How does a small protein get a grip on a surface that mixes exposed aromatic rings, lysines and bare loop backbone? It has to cover the greasy parts while finding a partner for each polar group it takes out of water. That was the problem posed by this site on an SgcJ/EcaC family oxidoreductase from Bradyrhizobium.

The target sequence: MSVSIAQAGPKEDAARLVERWSKAFADADLDGIVSLYAPEATMIGTFGKVVMTKPEQIRKYFEATILNSRPNTVALQSAETLLIDERTVVLAGFDTISGVMKDGQPYSSVGRVTFVIAKQGSDWKIVHLHRSPLPKT

The starting minibinder, 88 residues long: MDKETKRFVKALIKAFREEDEILSEANAYILVIQIENLAEKDPELYEKYKKFIPKIESDEISDEELEEVLKDLFKILGLKKVYKIFIR

This is the structural model for those sequences.
């Protein structure tokens, strides 16, 4: 009993952050999504044209993609976590982003995603996100 | 293609060639989604255009190929709907 309470740890905290990210995405909560990133975070979007290095770039990317495809749903599948240390977790897996385009069309996009998540002060933040599409055959 | 459709296609191609790489990437992502949605709506067009998906992903699609895809998307979805998908 007493030992179990003390053993919630970095992997669970990182998974909870990704759940918050997924919910903010599903709610099209742009401020909520951006708030989960560290100020110095970097991101490579699904088609990888640029490494985003500033919060306003990350915001611009999500604004362009989220506001044209509402509502959004993110389902994270087959995710694995790697504990680097007490303050740093890598979470890698496959996600399915689904929603309805502005014109009412449903859509789905499967990708490979890697989060690097770090504790900064008392808060867990995304310090890097990389998403790429699955290879097409 | 009529004058209005031609104008919208030109505007969308310009948006795909946007100097802002972030917006250009977002538009490419949305276009791939639209092509993939053809699998249910118009399977023959999907078979025609699915080969363009890797070209869009790698930024190797030509303006002529983009025009072809966009023109057919306008026919299926209508000018207003396609315009709203890509224009903010």
């Amino acid at each position: 009993m007493s030992v179990s309470i003390a053993q919630a740890g970095p992997k669970e905290d990182a998974a909870r952050l990704v759940e918050r990210w997924s919910k903010a995405f599903a709610d099209a909560d742009l401020d909520g999504i951006v708030s989960l990133y560290a100020p110095e975070a970097t991101m490579i979007g699904t088609f990888g044209k640029v490494v985003m290095t500033k919060p306003e770039q990350i915001r611009k990317y999500f604004e362009a993609t989220i506001l044209n495809s509402r509502p959004n749903t993110v389902a994270l599948q087959s995710a694995e976590t790697l504990l680097i240390d007490e303050r740093t977790v890598v979470l890698a897996g496959f996600d399915t982003i689904s929603g309805v385009m502005k014109d009412g069309q449903p859509y789905s996009s499967v990708g490979r995603v890697t989060f690097v998540i770090a504790k900064q002060g008392s808060d867990w933040k995304i310090v890097h996100l990389h998403r790429s599409p699955l290879p097409k055959t | 293609m009529d004058k209005e459709t031609k104008r919208f296609v030109k505007a969308l191609i310009k948006a795909f060639r946007e100097e802002d790489e972030i917006l250009s990437e977002a538009n490419a992502y949305i276009l791939v989604i639209q092509i993939e949605n053809l699998a249910e709506k118009d399977p023959e067009l999907y078979e025609k255009y699915k080969k363009f998906i890797p070209k869009i992903e790698s930024d190797e699609i030509s303006d002529e190929e983009l025009e072809e895809v966009l023109k057919d998307l306008f026919k299926i979805l209508g000018l207003k709907k396609v315009y709203k998908i890509f224009i903010r």

Every structure and every change in binding here was computed, and none was measured.

The binder's second helix made most of the initial contacts. Its Glu25 hydrogen-bonded to the target's loop backbone from Thr46 to Lys49, while Ala28, Tyr29 and Val32 lay against the target's Phe47. Each variant was built on the best design so far, which we call the baseline.

## Position 26

The Ala26→Val variant was predicted to be a stronger binder than the baseline, at this point the starting design. On helix 2, alanine had touched only the target's Ala64, whereas valine also reached Tyr61. Its extra methyl groups probably filled space against that target helix without burying anything polar. We carried Val26 forward.

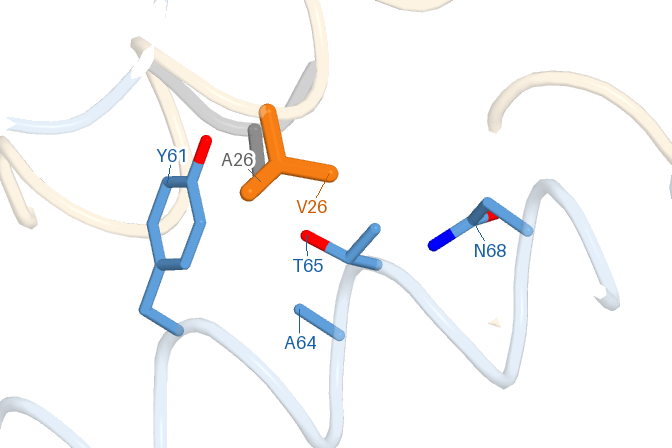
Ala26→Val near the target's Tyr61 and Ala64, with the old side chain gray, the new one orange and target residues blue. The close-ups each come from a single predicted structure, whose polar contacts are dashed; only those that persist from model to model count as bonds in the text.

## Positions 21, 24, 29 and 88

Glu21→Gln/Ser24→Asp/Tyr29→Asn/Arg88→Glu came out as likely a far poorer binder than the baseline. Tyr29 had packed against the target's Thr46, Phe47 and Ser109 and hydrogen-bonded to Ser109; the smaller asparagine kept only Phe47. Asp24 lost serine's hydrogen bond to the target's Lys49. Gln21 settled against the target's Val50, and terminal Glu88 made a backbone hydrogen bond to Lys102. Losing the ring was a plausible cause, though never tested alone.

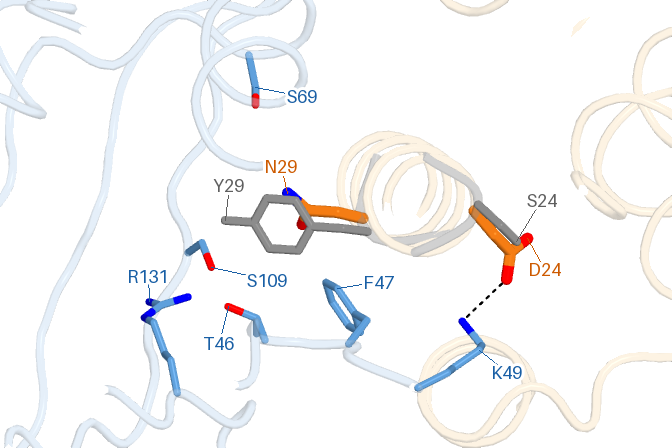
Tyr29→Asn and Ser24→Asp, with the target's Thr46, Phe47, Lys49 and Ser109.

## Position 81

The Lys81→Arg variant was expected to bind about as strongly as the baseline. Both side chains reached from helix 5 to rest against the target's Asp103, so one long cation apparently served as well as the other. We kept lysine.

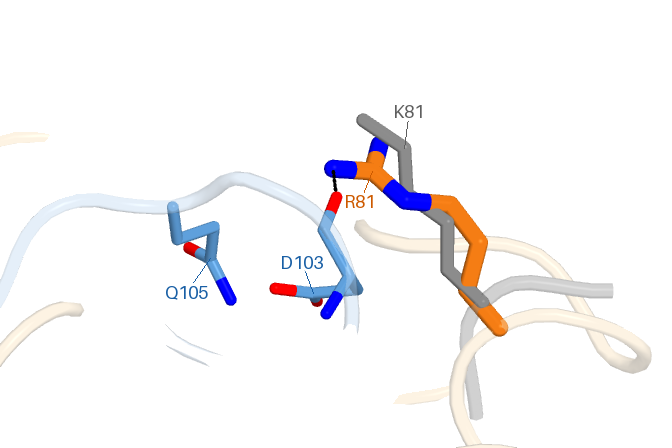
Lys81→Arg beside the target's Asp103 and Gln105.

## Positions 24, 57, 77 and 81

The Ser24→Thr/Glu57→Asp/Leu77→Ile/Lys81→Arg variant was a much weaker predicted binder than the baseline. Thr24 lost the hydrogen bond to the target's Lys49, and the binder's Asp59 lost its salt bridge to that lysine. On helix 3, Asp57 still touched the target's Phe47 but, one carbon shorter than glutamate, no longer paired with Lys136. Ile77 gained packing against the target's Gln105, and Arg81 a salt bridge with Asp103, evidently without compensating. Replacements that each looked conservative were costly together.

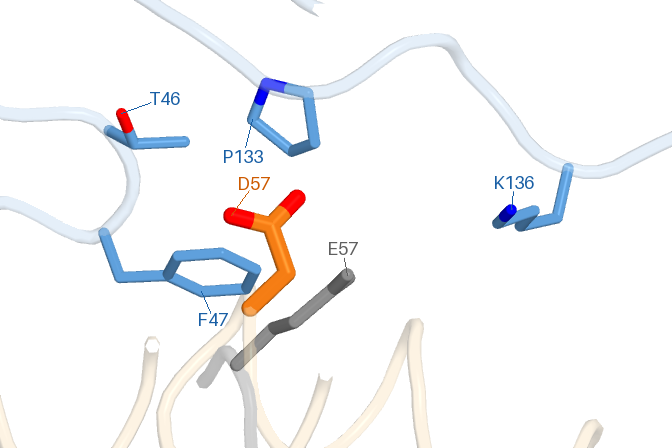
Glu57→Asp near the target's Phe47, Pro133 and Lys136.

## Position 23

Leu23→Ile left the binder likely on par with the baseline. Either isomer, early in helix 2, lay against the target's Lys60, whose flexible hydrocarbon stem presumably cared little where the branch fell. Leucine stayed.

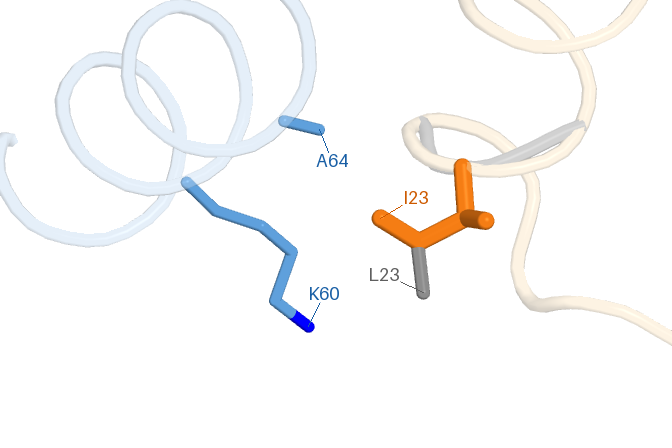
Leu23→Ile next to the target's Lys60 and Ala64.

## Position 26 again

With Val26→Glu, the modelled binding was weaker than the baseline's. Glutamate kept the target's Ala64 and gained a hydrogen bond to Thr65, but gave up Tyr61, and the binder's Leu23 came away from the target's Lys60. Taken with alanine, this suggested a spot suited to compact nonpolar bulk, where a hydrogen bond did not repay the cost of partly desolvating a charge.

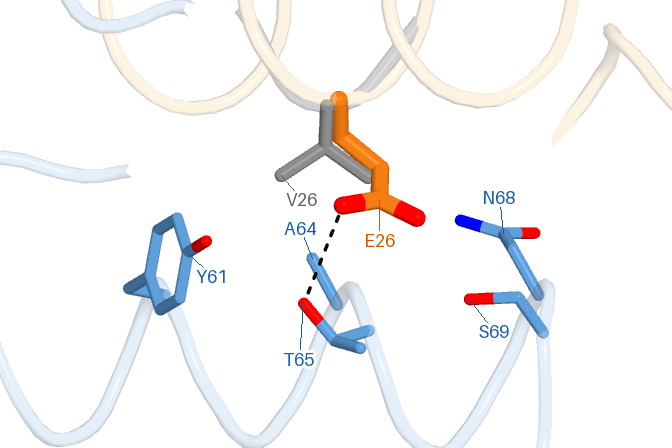
Val26→Glu among the target's Tyr61, Ala64 and Thr65.

## Position 30

The Ile30→Val variant was no different from the baseline in predicted binding. Valine met the same target residues from helix 2, Asn68 and Met101, so isoleucine's extra carbon seemed to add little. The baseline kept Ile30.

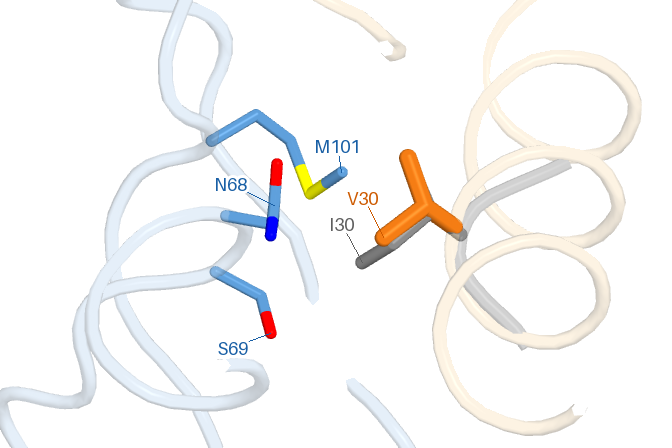
Ile30→Val with the target's Asn68, Ser69 and Met101.

## Positions 21, 29, 37 and 81

Glu21→Leu/Tyr29→Phe/Asn37→Arg/Lys81→His gave what was likely a better binder than the baseline. Leu21 packed against the target's Lys49 and Val50, which glutamate had only grazed. Phe29 gave up the target's Thr46 and the hydrogen bond to Ser109, but nestled among Phe47, Ser69, Tyr107 and Ser109.

Farther along helix 2, Asn37 had hydrogen-bonded to the backbone of the target's Pro106. The longer arginine instead lay against Met101 and Gln105, bonded to the Gln105 backbone and formed a salt bridge with Asp103. The binder's His81 added a hydrogen bond to that same aspartate.

Better nonpolar coverage and charge pairing could both have helped, and no single replacement could claim the credit. All four entered the baseline.

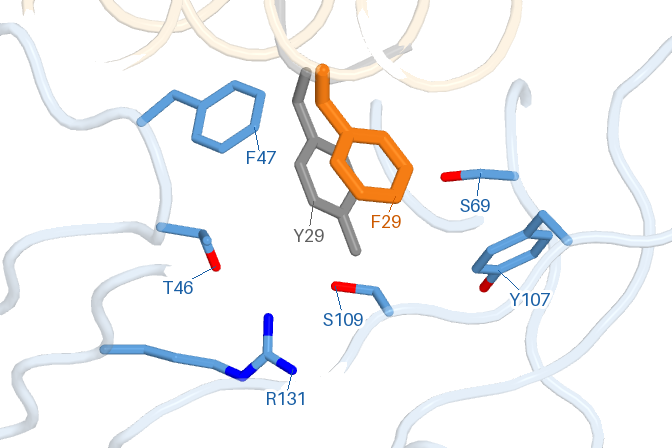
Tyr29→Phe among the target's Phe47, Ser69, Tyr107 and Ser109.

## Positions 24, 36, 57 and 85

The Ser24→Asp/Glu36→Gln/Glu57→Tyr/Ile85→Asn variant was computed to bind less strongly than the baseline. Asp24 again lost the hydrogen bond to the target's Lys49. Gln36, like the glutamate before it, hardly met the target, and Tyr57 kept its predecessor's contacts with the target's Phe47 and Pro133. Asn85 gained hydrogen bonds to the target's Lys102 and Asp103, where isoleucine had made only glancing contact. Such exposed bonds compete with water and may have earned little, while the removal of two acids near the target's Lys136 may have hurt.

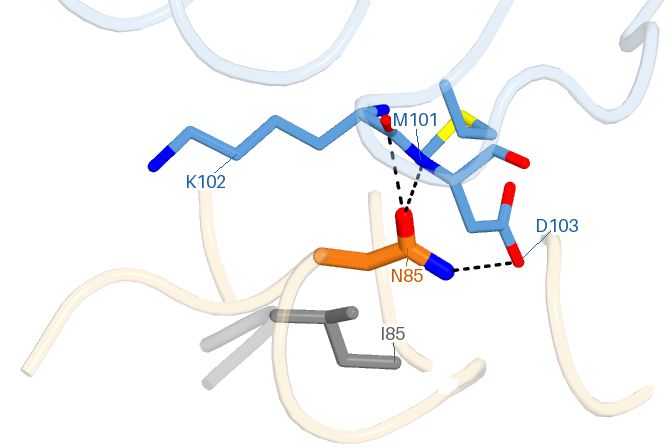
Ile85→Asn beside the target's Met101, Lys102 and Asp103.

## Positions 20, 21, 33 and 57

The Asp20→Gln/Leu21→Asp/Ile33→Val/Glu57→Tyr variant was predicted to be a far weaker binder than the baseline. It could not be placed reliably on the target, so we could only ask what had been put at risk. Asp20, in the loop before helix 2, had formed a salt bridge with the target's Lys60. Leu21 had covered the target's Lys49 and Val50, Ile33 its Met101 and Tyr107, and Glu57 its Phe47 and Pro133. Disturbing several anchors at once may have been too much.

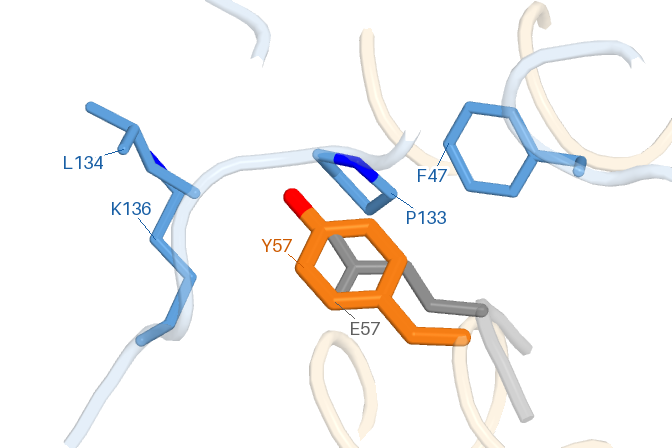
Glu57→Tyr with the target's Phe47, Pro133 and Lys136.

## Position 23 again

Leu23→Tyr was likely a match for the baseline in binding. The ring kept the contact with the target's Lys60 and extended to Ala64, to no evident benefit. With leucine, isoleucine and tyrosine all comparable, this looked like a tolerant position, and we retained leucine.

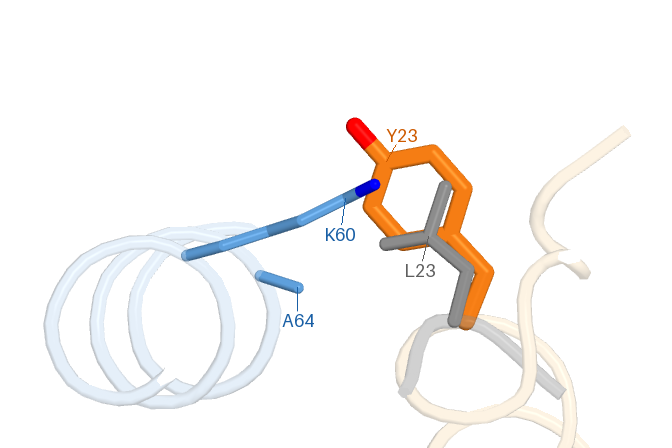
Leu23→Tyr alongside the target's Lys60 and Ala64.

## Position 16

The Phe16→Ala variant was expected to bind far less strongly than the baseline. The interface hardly explained this: Phe16, on helix 1, had only brushed the target's Lys49, and the other loss was the binder's Ile87 leaving the target's Asn68. The ring may instead have supported the binder's own core, holding the binding helix in position.

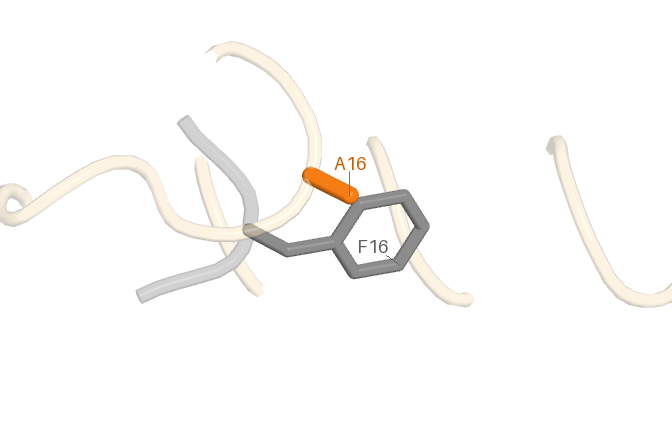
Phe16→Ala, with no target residue close enough to be drawn.

## Position 33

The Ile33→Leu variant was a weaker binder than the baseline in the prediction. Leucine still touched the target's Met101 and Tyr107, but the binder's Phe29, one helical turn away, lost the target's Ser69. Moving the branch perhaps disturbed how the two side chains fitted together. Unlike position 23, this one distinguished between isomers.

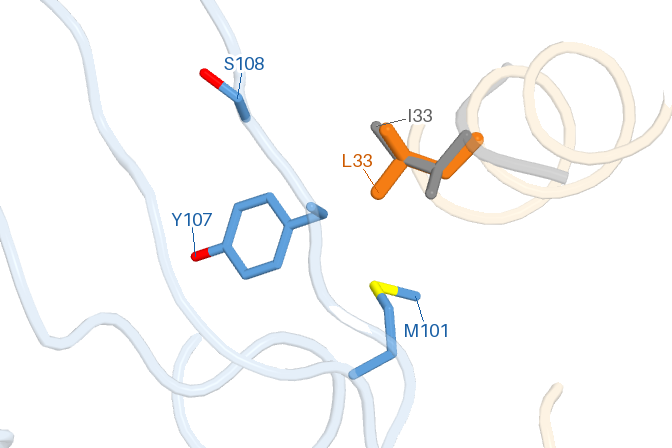
Ile33→Leu against the target's Met101 and Tyr107.

## Position 85

Ile85→Leu yielded a likely better binder than the baseline. Isoleucine had only skimmed the target's Asn68, Lys102 and Asp103, whereas leucine packed against Asp103. The binder's Arg88 also came close to the like charge of the target's Lys102, so the contacts were only a partial explanation. Leucine's greater preference for helices may have steadied helix 5. We carried it forward.

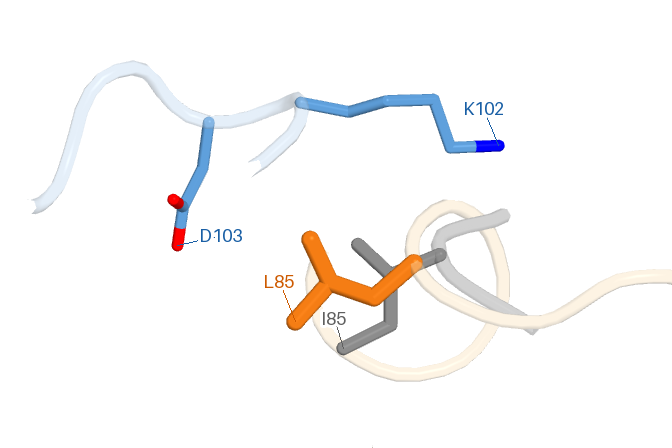
Ile85→Leu next to the target's Lys102 and Asp103.

## Positions 30, 33, 37 and 86

For Ile30→Val/Ile33→Met/Arg37→Met/Phe86→His, computed binding fell far below the baseline's. Met37 preserved arginine's packing but could make neither the salt bridge to the target's Asp103 nor the hydrogen bond to the Gln105 backbone. The binder's His81 lost its bond to Asp103 too. Val30 and Met33 both left the target's Met101, and His86 lacked even phenylalanine's faint touch on Lys102. Since Val30 alone had been neutral earlier, suspicion fell mainly on positions 33 and 37, without separating them.

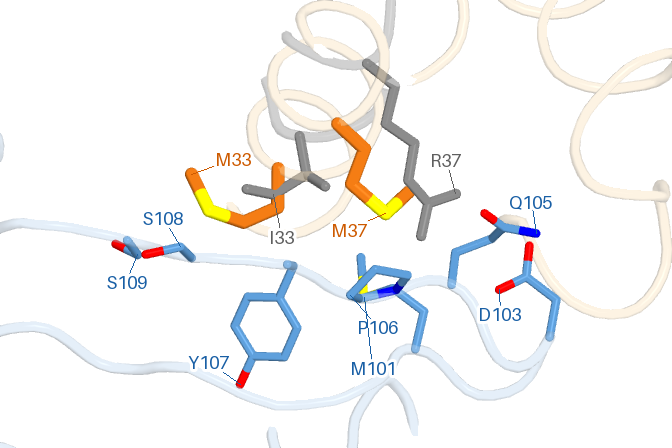
Arg37→Met and Ile33→Met, with the target's Met101, Asp103, Gln105 and Tyr107.

## Position 21

The Leu21→Pro variant was modelled as a weaker binder than the baseline. Proline kept the target's Val50 but lost Lys49, and the binder's Ala28 parted from the target's Phe47. Its short, rigid ring probably covered less surface and may have shifted the start of helix 2. Leucine remained.

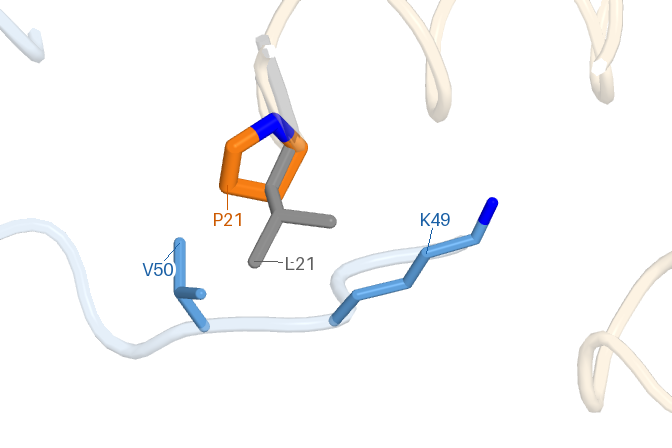
Leu21→Pro beside the target's Lys49 and Val50.

## What the target asked for

The best design overall carried Glu21→Leu/Ala26→Val/Tyr29→Phe/Asn37→Arg/Lys81→His/Ile85→Leu. It was predicted to bind far better than the starting design, with a confidently modelled interface.

Its sequence: MDKETKRFVKALIKAFREEDLILSEVNAFILVIQIERLAEKDPELYEKYKKFIPKIESDEISDEELEEVLKDLFKILGLKHVYKLFIR

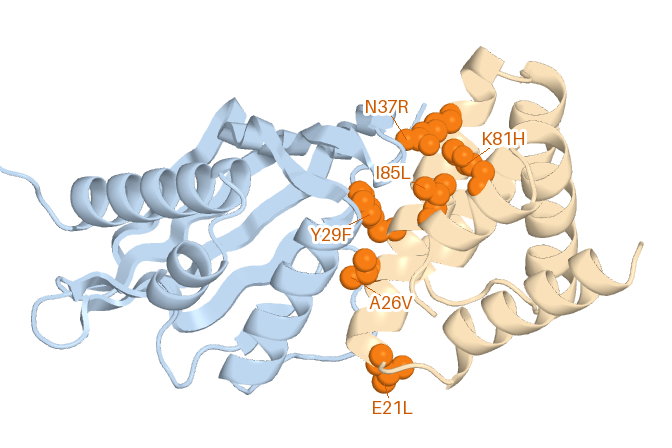
The whole final complex, with the target pale blue, the binder pale orange and side chains that differ from the start as orange spheres.

The predictions favored a largely nonpolar face on the binder's helix 2: leucine at 21 over the target's Lys49 and Val50, valine at 26 near Ala64, an aromatic ring at 29 between Phe47 and Tyr107, and isoleucine at 33 against Met101. The binder's Ile22 and Glu25 made extensive contacts but were never replaced. Positions 23 and 30 tolerated the alternatives tried alone.

Around that face, the favored designs offered Asp20 to the target's Lys60, Ser24 and Asp59 to Lys49, and Glu57 to Phe47 and Pro133. They met the target's Asp103 with Arg37, His81 and Leu85, though only the leucine's benefit was isolated.

The predictions argued against glutamate at the binder's position 26, proline at 21, leucine at 33 and stripping the ring from Phe16. Variants that replaced Ser24 or Glu57 also fared worse, always alongside other replacements. Extra hydrogen bonds were no guarantee of progress, and the single replacements that improved predicted binding were both modest adjustments of nonpolar shape.